The target was a ProQ/FINO family protein from Arsenophonus.

Target sequence: LESPKPLKVGIGKDIRKMIAEKGLDIPNSQISTGLMAYTQTEAYQKSLVEFSSRFNLDGLVDGEVTDKQRERAKKKLDELQASK

Starting antibody Fv, with the heavy and light chains each numbered sequentially: VH: QVQLQQSAAELARPGASVKMSCKASGYTVTAYFMHWIKQRPGQGLEWIGYIFPFLGLTEYNQKFRDKTTLTADKSSSTAYMQLSSLTSEDSAVYYCARLSDSSLDLAYWGQGTLVTVSA VL: QAVVTQESALTTSPGETVTLTCRSSTGAVTEDNHANWVQEKPDHLFTGLIGGTSNRFPGVPARFSGSLIGDKAALTITGAQTEDEAIYFCALRHNLRFVFGGGTKLTVL

Computed backbone of the complex, before any changes:
């Protein structure tokens, strides 16, 4: 997750399915909270501005970043940088 | 059964760096958020930041962002905190704390690592 | 830049009920602040008591309860015991960031 790309809408369900299939012992609360935090990072918000596509767990294109979503990300980035 | 065993006290000089550890047992270190907290005598507690290794996430209190690096190692089940450019203000006890299973609460605490910075 | 404020010290007696409070400088404490209560005993022995305002962690005695009272979070010890003499910190959460109060020294005489 060093250079984030926009995630597929609904990727949390895919992650929980993968965790169950691999027998990993990670509580849903930690995953949900972690994804919320991941998507609110400056790096992730920059990816929403830079990319037109979203990507699934296999790294394949799965959805798009709409213009409305990109504009919201730009505003979020301005807020994050101003609060420094 | 969850236990957080922290490394031994550190004595360091101003300008040096220290790296302390928090060994997790009773669970997989990558599966939970691990928070770090500073306690100076008479000054209460300060939140430093967290790491969630499964997603490679870290977040820092702005006060500590340029001083602190949080890492974790799955194979040894250990989280680490490195403090750089030490000053006397960094003399404190530092704790790791893990969130509870179902919520974002600081349920499990390590015993603390004392860092003393003196010339 | 929230400041979380607690009583600096309280004194009680065995068997009595005592309530510690936790106030935020930014407004009323609500369920969205996910108040945590943590006990510190000598030599830096920290134990989580309550999270999410009112949820007792496993193994925490039932005499400890958490609530919201007015604009504050509260920790109530019903039937205090001498072993409850400790420092109690509250922590309020915003997103994944915690802000701690200054701690309340509880003396049980």
């Amino acid at each position: 997750l060093e250079s984030p790309k926009p995630l597929k809408v609904g990727i949390g369900k895919d992650i929980r399915k993968m965790i169950a299939e691999k027998g990993l012992d990670i509580p849903n609360s930690q995953i949900s909270t972690g994804l919320m935090a991941y998507t609110q990072t400056e790096a992730y918000q920059k990816s929403l501005v830079e990319f037109s596509s979203r990507f699934n767990l296999d790294g394949l294109v799965d959805g798009e970043v709409t213009d409305k979503q990109r504009e919201r990300a730009k505003k979020k980035l301005d807020e994050l940088q101003a609060s420094k | 059964q969850v236990q957080l065993q922290q490394s031994a006290a550190e004595l360091a000089r101003p300008g040096a760096s220290v790296k302390m550890s928090c060994k997790a047992s009773g669970y997989t270190v990558t599966a939970y958020f691990m928070h770090w907290i500073k306690q100076r005598p008479g000054q209460g507690l300060e939140w430093i930041g967290y790491i969630f290794p499964f997603l490679g996430l870290t977040e820092y209190n702005q006060k500590f962002r340029d001083k602190t690096t949080l890492t974790a190692d799955k194979s040894s089940s250990t989280a680490y905190m490195q403090l750089s450019s030490l000053t006397s203000e960094d003399s404190a006890v530092y704790y790791c704390a893990r969130l509870s299973d179902s919520s974002l609460d600081l349920a499990y605490w390590g015993q603390g690592t004392l860092v003393t910075v003196s010339a | 830049q929230a400041v979380v404020t607690q009583e600096s010290a309280l004194t009680t007696s065995p068997g009595e009920t005592v309530t510690l409070t936790c106030r935020s400088s930014t407004g009323a404490v609500t369920e969205d602040n996910h108040a945590n209560w943590v006990q510190e005993k000598p030599d830096h022995l920290f134990t989580g008591l309550i999270g999410g305002t009112s949820n007792r962690f496993p193994g925490v005695p039932a005499r400890f309860s958490g609530s919201l009272i007015g604009d504050k979070a509260a920790l109530t010890i019903t039937g205090a015991q001498t072993e409850d003499e400790a420092i109690y910190f509250c922590a309020l959460r915003h997103n994944l960031r915690f802000v701690f109060g200054g701690g309340t020294k509880l003396t049980v005489l």

All structures and changes in binding described here were predicted by computation, and none was measured.

## Mutant 1

Heavy Y32→G, in CDR-H1, was predicted to be harmless. The tyrosine had rested against target P27 and Q30, whereas glycine only grazed Q30. Meanwhile, heavy F52 and L55 picked up target I31, and heavy L99 formed a backbone hydrogen bond to target Q30, which may have offset the missing ring. The starting design remained the reference.

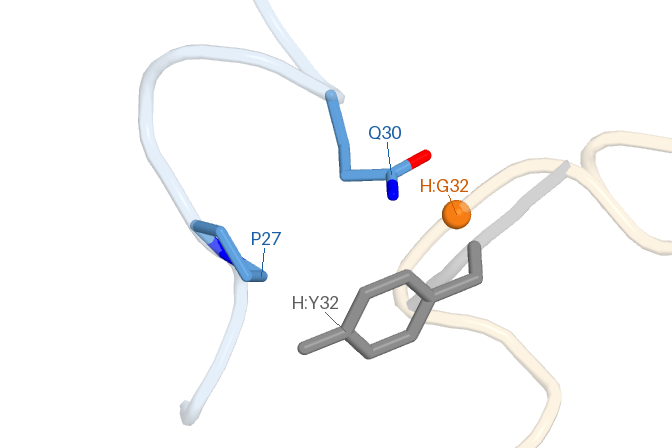
Heavy Y32→G beside target P27 and Q30, with the old side chain gray, the new one orange and the target's residues blue. Only one of the repeated predictions is pictured each time, with dashes for its possible hydrogen bonds; a bond that most other predictions lack is treated as absent in the text.

## Mutant 2

With heavy L55→V in CDR-H2 and heavy L99→F in CDR-H3, computed binding went down. Leucine 55 had lain against G34 and L35 on a target helix, but the shorter valine only skimmed G34 and Y38. Phenylalanine 99, like the leucine before it, hardly met target Q30, and heavy D101 lost its backbone hydrogen bond to target S29. Reduced reach at 55 was a plausible cause, though the mutations were not separated. Neither was kept.

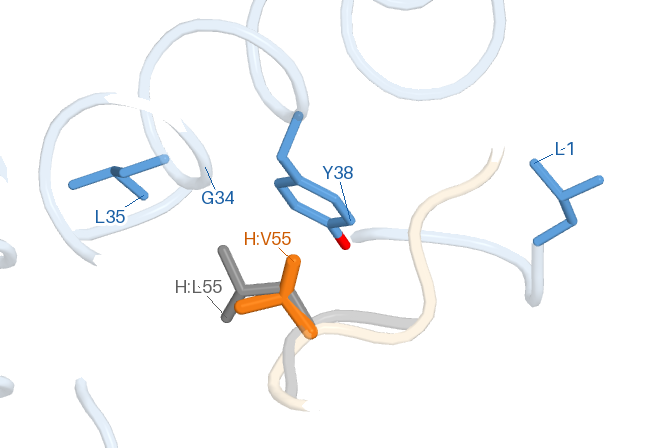
Heavy L55→V with target G34, L35 and Y38.

## Mutant 3

Heavy F52→T, in CDR-H2, made the antibody much less likely to bind, by the model. The phenylalanine had covered target Q30 and G34, and with threonine the complex could not be placed reliably. Glycine leaves a helix surface exposed for a broad ring to lie on, and a small polar side chain probably could not fill that space. F52 stayed.

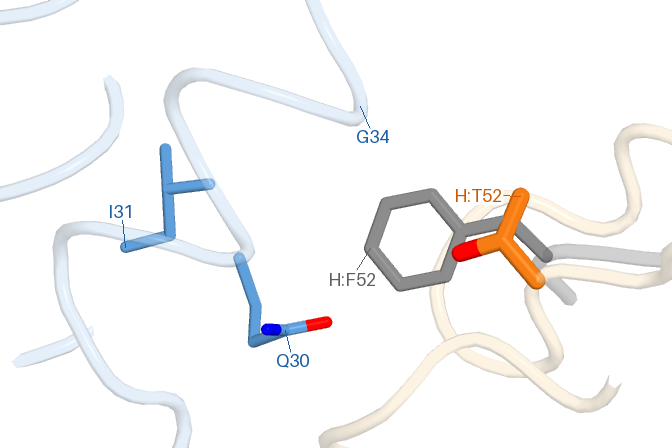
Heavy F52→T with target Q30, I31 and G34.

## Mutant 4

Together, heavy F54→L in CDR-H2 and heavy S100→G in CDR-H3 were predicted to be very harmful. F54 had sat among the hydrophobic target residues I15, I19, I26 and I31, while S100 had made a backbone hydrogen bond to target Q30. The mutant gave no dependable binding arrangement. Either a less well filled hydrophobic patch or a floppier CDR-H3 could have been responsible, and both mutations were dropped.

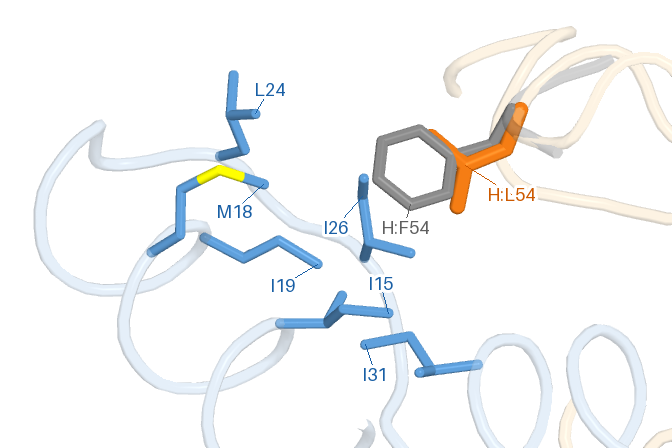
Heavy F54→L with target I15, I19, I26 and I31.

## Mutant 5

Computed binding fell with light L96→Y, in CDR-L3. Leucine had contacted target T33, and tyrosine kept that contact while extending to M36 and A37. The broader footprint brought no benefit, and the contacts did not explain the decline. The reference was unchanged.

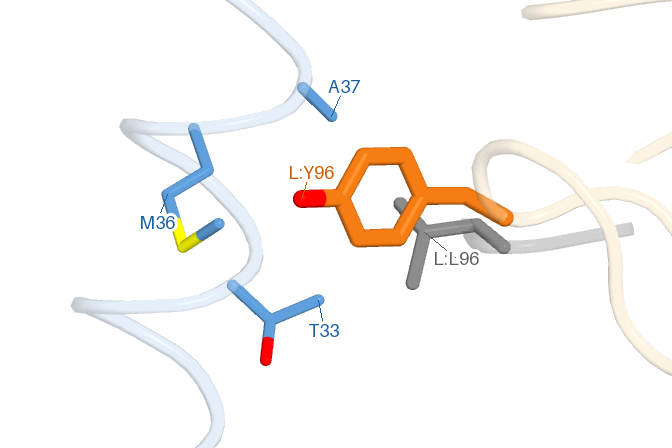
Light L96→Y with target T33, M36 and A37.

## Mutant 6

The mutant carrying heavy L55→I and heavy S100→N was less likely to bind, by the model. Isoleucine held on to target G34 but lost L35, and asparagine only brushed target Q30, without serine's backbone hydrogen bond. Like valine, isoleucine branches close to the backbone, which may fit this helix face less well than leucine does. The blame could not be divided, and neither mutation was retained.

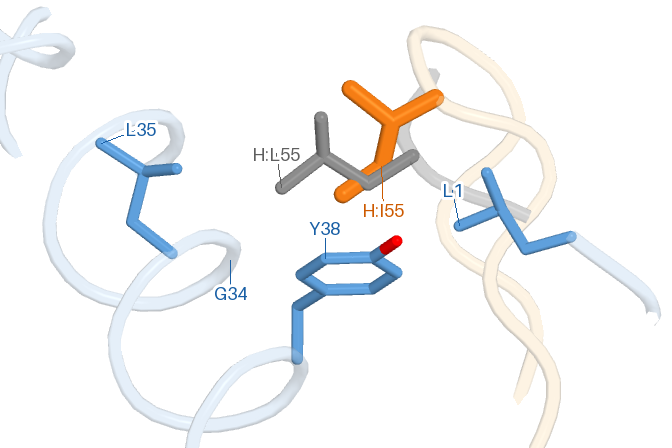
Heavy L55→I with target G34, L35 and Y38.

## Mutant 7

Heavy L57→A, in CDR-H2, sent computed binding sharply down. The leucine had spanned target G34, A37 and Y38, and the alanine mutant had no trustworthy pose. A methyl group was presumably too small to cover this nonpolar stretch of helix, so leucine stayed.

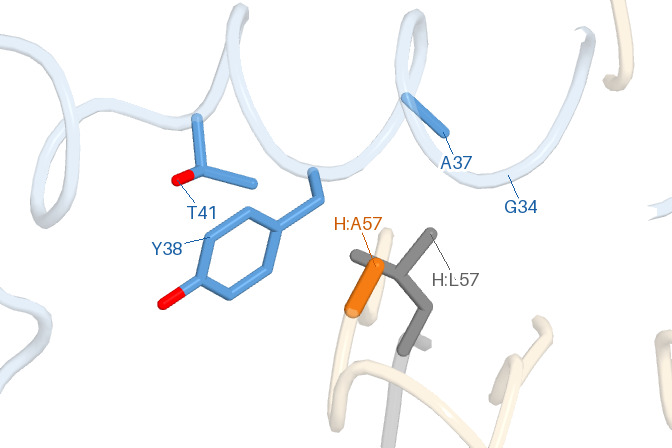
Heavy L57→A with target G34, A37, Y38 and T41.

## Mutant 8

Heavy L55→W was predicted to be very harmful. Tryptophan preserved the contacts with target G34 and L35 and added I15, but neighbouring heavy L57 lost target A37. The bulky ring may have disturbed how CDR-H2 sat on the helix. Along with the valine and isoleucine mutants, this suggested that shape mattered at 55 as well as hydrophobicity. The mutation was discarded.

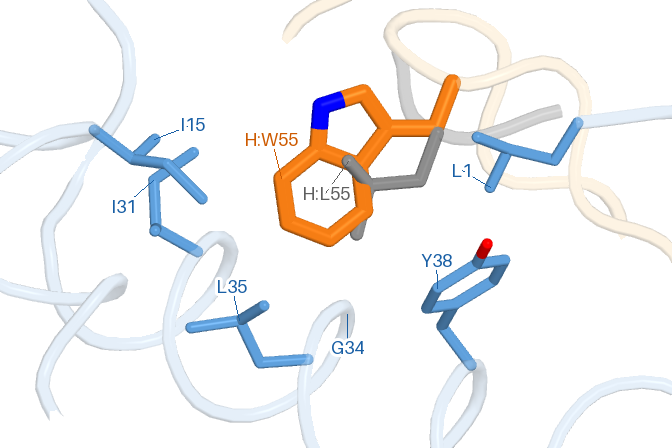
Heavy L55→W with target I15, G34, L35 and Y38.

## Mutant 9

Heavy A31→F, in CDR-H1, was predicted to be helpful. Alanine had reached only target I26, whereas phenylalanine nestled among M18, I19, L24, I26 and I31. Heavy F54 gave up target I19 and I26 and met M18 instead, while heavy Y32 gained target I26 and heavy F52 gained target I31. Fuller burial of this hydrophobic patch apparently outweighed the loss of the backbone hydrogen bond from heavy F33 to target Q30. This mutant became the reference.

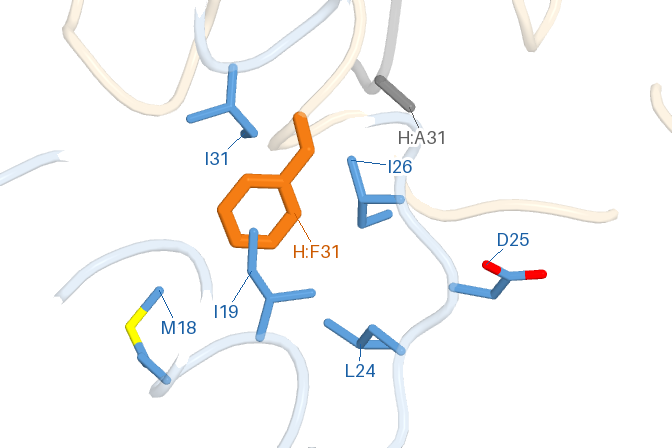
Heavy A31→F with target M18, I19, L24, I26 and I31.

## Mutant 10

Computed binding went up with heavy S102→D, in CDR-H3. Serine had scarcely reached target S29, but the aspartate residue made a backbone hydrogen bond to it. Heavy F33 regained its hydrogen bond to target Q30 and settled against that residue, and heavy D101 met target P27. Because the new bonds involved backbone, aspartate may have acted by positioning the loop. It was carried forward with F31 in the new reference.

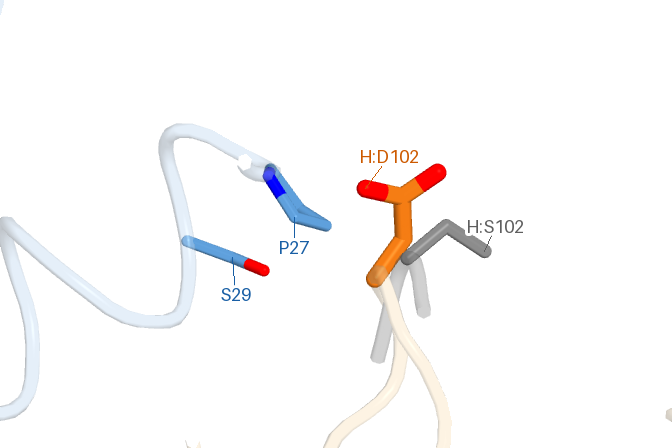
Heavy S102→D with target P27 and S29.

## Mutant 11

Combining heavy F31→G with the reversion heavy D102→S left the antibody far less likely to bind, by the model. Glycine made only glancing contact with target I26, P27 and Q30, and serine lost the bond to target S29. Heavy F54 took up target I19, I26 and I31, but that evidently did not compensate. Both earlier gains had been removed at once, so their shares in the loss were unknown. The reference kept F31 and D102.

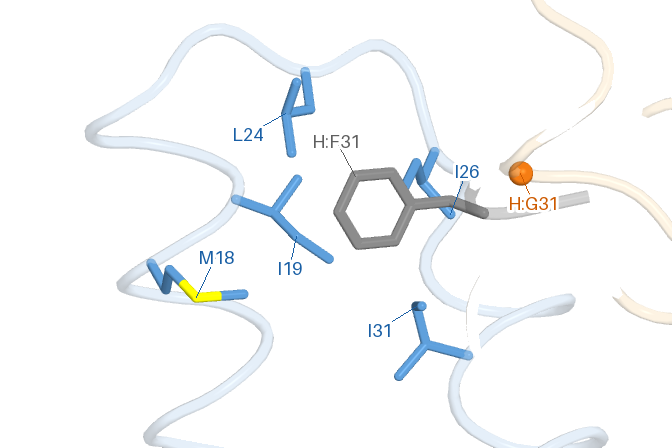
Heavy F31→G with target M18, I19, L24, I26 and I31.

## Mutant 12

Heavy F52→H with light L96→T brought a steep drop in computed binding. Heavy F52 had covered target Q30, I31 and G34, and light L96 had touched target T33. No convincing complex emerged for the mutant. Histidine is smaller and more polar than phenylalanine, so the result echoed heavy F52→T, although the light mutation could have contributed. Both were set aside.

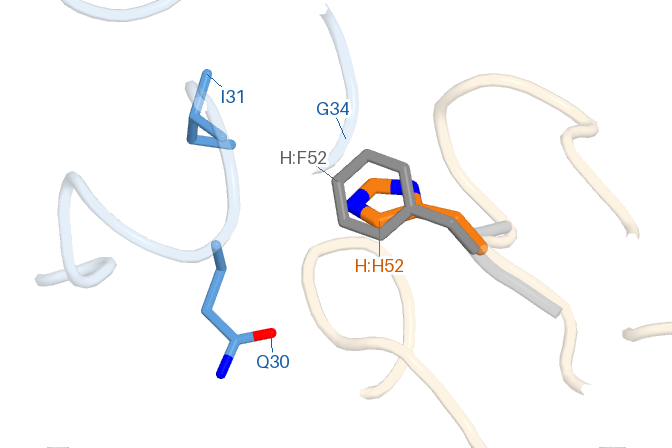
Heavy F52→H, laid onto the earlier design's pose, with target Q30, I31 and G34.

## Mutant 13

The pair heavy F31→S and heavy F52→L was predicted to be very harmful. Serine hydrogen-bonded to the backbone of target D25 and touched I26, but left the rest of the hydrophobic patch. Leucine only skimmed target Q30 and G34, and heavy F54 shifted from target I15 and M18 to I26, Q30 and I31. The new polar bond was probably a poor exchange for the surface that the two rings had buried. Neither mutation was kept.

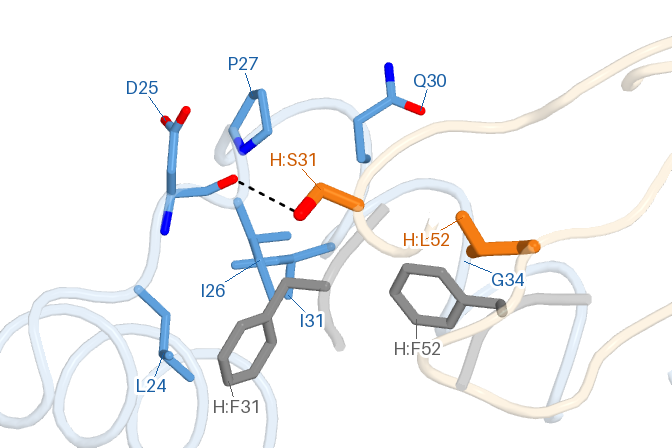
Heavy F31→S and heavy F52→L with target D25, I26, Q30, I31 and G34.

## Mutant 14

With heavy T28→D in CDR-H1 and heavy D101→S in CDR-H3, the antibody was more likely to bind, by the model. Threonine 28 had no lasting target contact, whereas aspartate leaned on target loop residue L24. Serine 101 sat only loosely near target P27, S29 and Q30, giving up aspartate's contact with P27 and backbone hydrogen bond to S29.

Elsewhere, heavy L99 gained a backbone hydrogen bond to target Q30, heavy F54 reached the target's L57, and heavy F31 narrowed its contacts to target M18 and I19. The interface seemed to have resettled, and neither mutation could be credited alone. Both entered the reference.

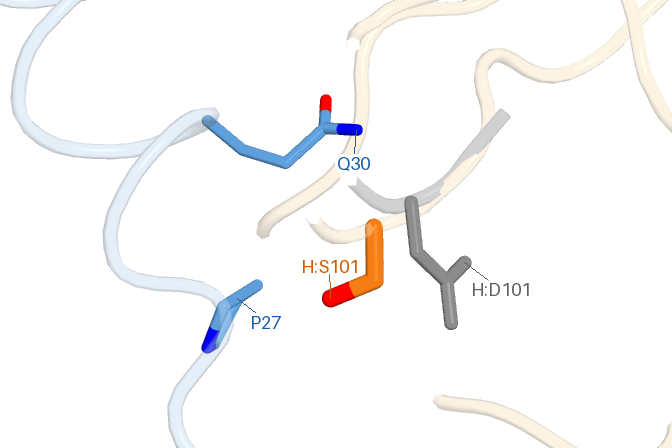
Heavy D101→S with target P27 and Q30.

## Mutant 15

Computed binding fell a long way with heavy L55→M and heavy L57→Y. The two leucines had together covered target G34, L35, A37 and Y38, and their replacements yielded no reliable pose. A flexible methionine beside a larger, partly polar tyrosine may have spoiled the close fit to the helix, though either alone might have done so. Both leucines stayed.

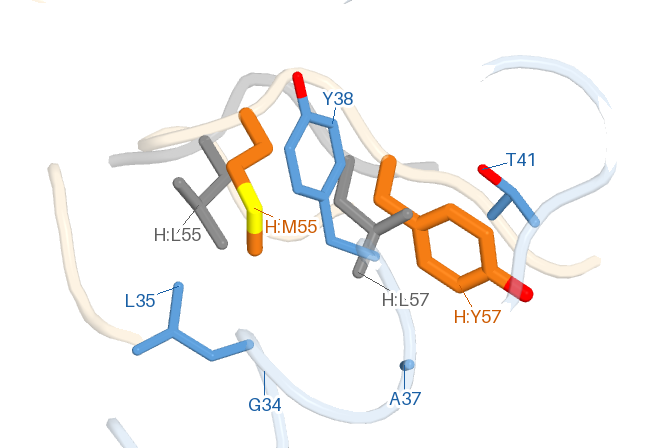
Heavy L57→Y and heavy L55→M with target G34, L35, A37 and Y38.

## Mutant 16

Heavy G56→R in CDR-H2, paired with heavy L99→E, was predicted to be very harmful. Glycine had made no persistent contact, and arginine merely grazed target L1. Glutamate hydrogen-bonded to target Q30 in place of leucine's backbone bond.

CDR-H1 also shifted: heavy F31 gained target L24, I26 and a backbone bond to Q30, but heavy D28 lost target L24, heavy Y32 lost target P27, and heavy F33 lost its bond to target Q30. Burying a charge at 99 or losing glycine's flexibility at 56 could each have been costly. The reference stood.

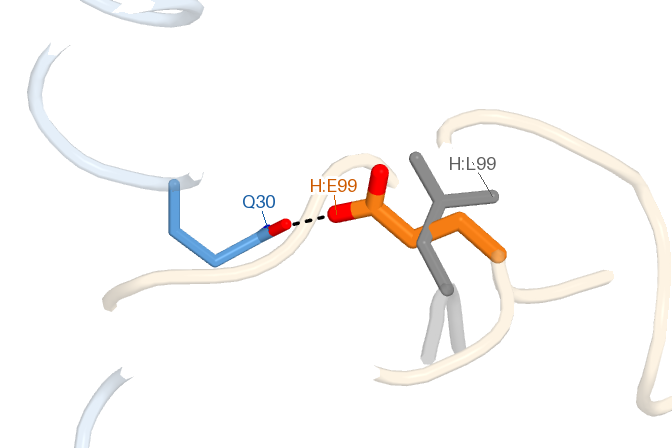
Heavy L99→E with target Q30.

## Mutant 17

Heavy F31→L made the antibody much less likely to bind, by the model. Phenylalanine had reached the target's helical M18 and I19, whereas leucine lay against D25 and I26. Heavy F54 gained target I19 and I26 but lost the target's L57, heavy D28 lost target L24, and heavy F33 lost target T33. Like alanine, glycine and serine, leucine fell short of M18 and I19, suggesting that the ring's size and shape mattered. F31 was retained.

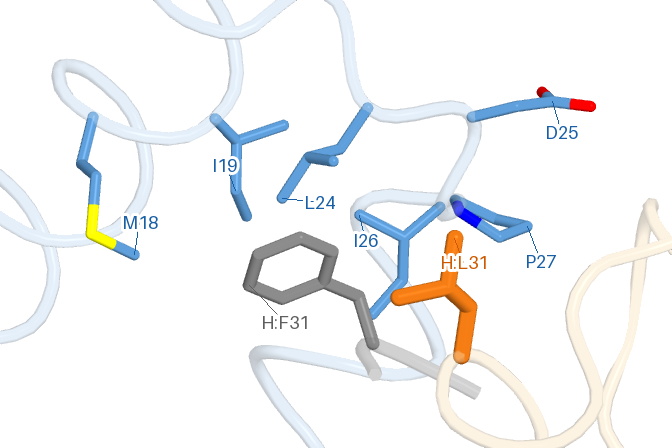
Heavy F31→L with target M18, I19, D25 and I26.

## Mutant 18

Heavy S100→D together with light L96→N left computed binding about level. Aspartate preserved the backbone hydrogen bond to target Q30, while asparagine only brushed target T33 and A37 where leucine had rested on T33. Close contact from light 96 therefore seemed dispensable, at least in this pairing. The mutations were not carried forward.

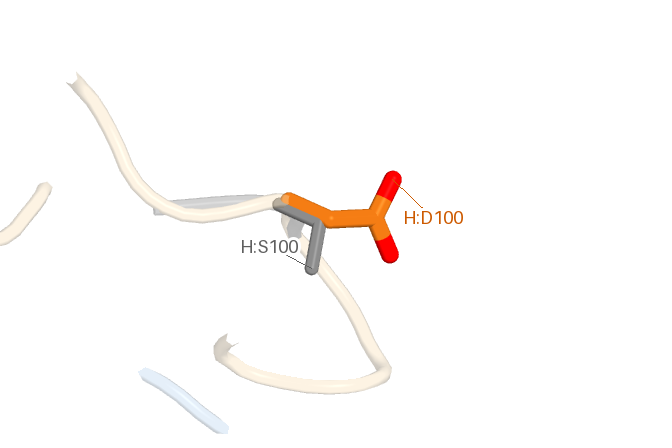
Heavy S100→D, with no target residue close enough to be drawn.

## Overall result and what the target favored

The best design was mutant 14, carrying heavy T28→D, A31→F, D101→S and S102→D with an unchanged light chain. Its interface was confidently modelled, and its computed binding was far above that of the start.

Final sequence: VH: QVQLQQSAAELARPGASVKMSCKASGYDVTFYFMHWIKQRPGQGLEWIGYIFPFLGLTEYNQKFRDKTTLTADKSSSTAYMQLSSLTSEDSAVYYCARLSSDSLDLAYWGQGTLVTVSA VL: QAVVTQESALTTSPGETVTLTCRSSTGAVTEDNHANWVQEKPDHLFTGLIGGTSNRFPGVPARFSGSLIGDKAALTITGAQTEDEAIYFCALRHNLRFVFGGGTKLTVL

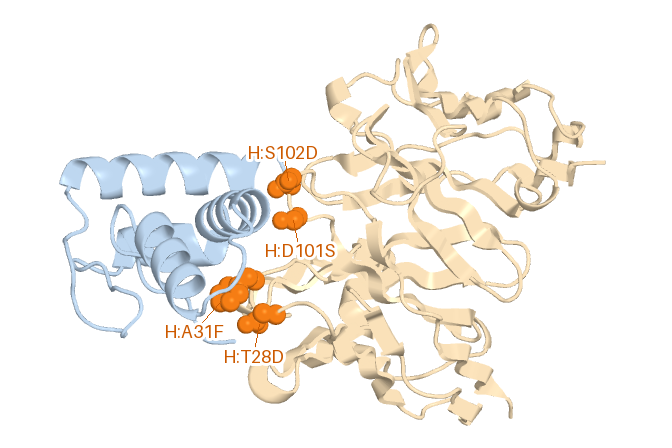
The whole final complex, with the target pale blue, the binder pale orange and the side chains that differ from the start as orange spheres.

The predictions favored a heavy-chain interface built on hydrophobic side chains of particular shapes. The target patch around I15, M18 and I19 was best served by phenylalanine at heavy 31, with heavy F54 alongside, although 54 was changed only in a pair. The target helix from Q30 to Y38 favored phenylalanine at heavy 52, over Q30 and G34, and leucines at heavy 55 and 57. Heavy F33 also lay on this helix but was never varied.

Around target S29 and Q30, the predictions favored backbone hydrogen bonds, made by heavy F33, L99, S100 and D102. Aspartate at heavy 102 was predicted to help on its own, and heavy D28 with S101 as a pair. Heavy 32 tolerated glycine in the starting design, and heavy D100 was tolerated together with light N96.

The predictions argued against smaller or polar replacements at heavy 31 and 52, trimming heavy 57 to alanine, any tested substitute for leucine at heavy 55, tyrosine at light 96, and the charged pair of heavy R56 and E99. Extra contact was no guarantee of better computed binding, as heavy W55 and light Y96 showed. What the model favored was filling the target's hydrophobic patch while preserving the close fit of CDR-H2 along the helix.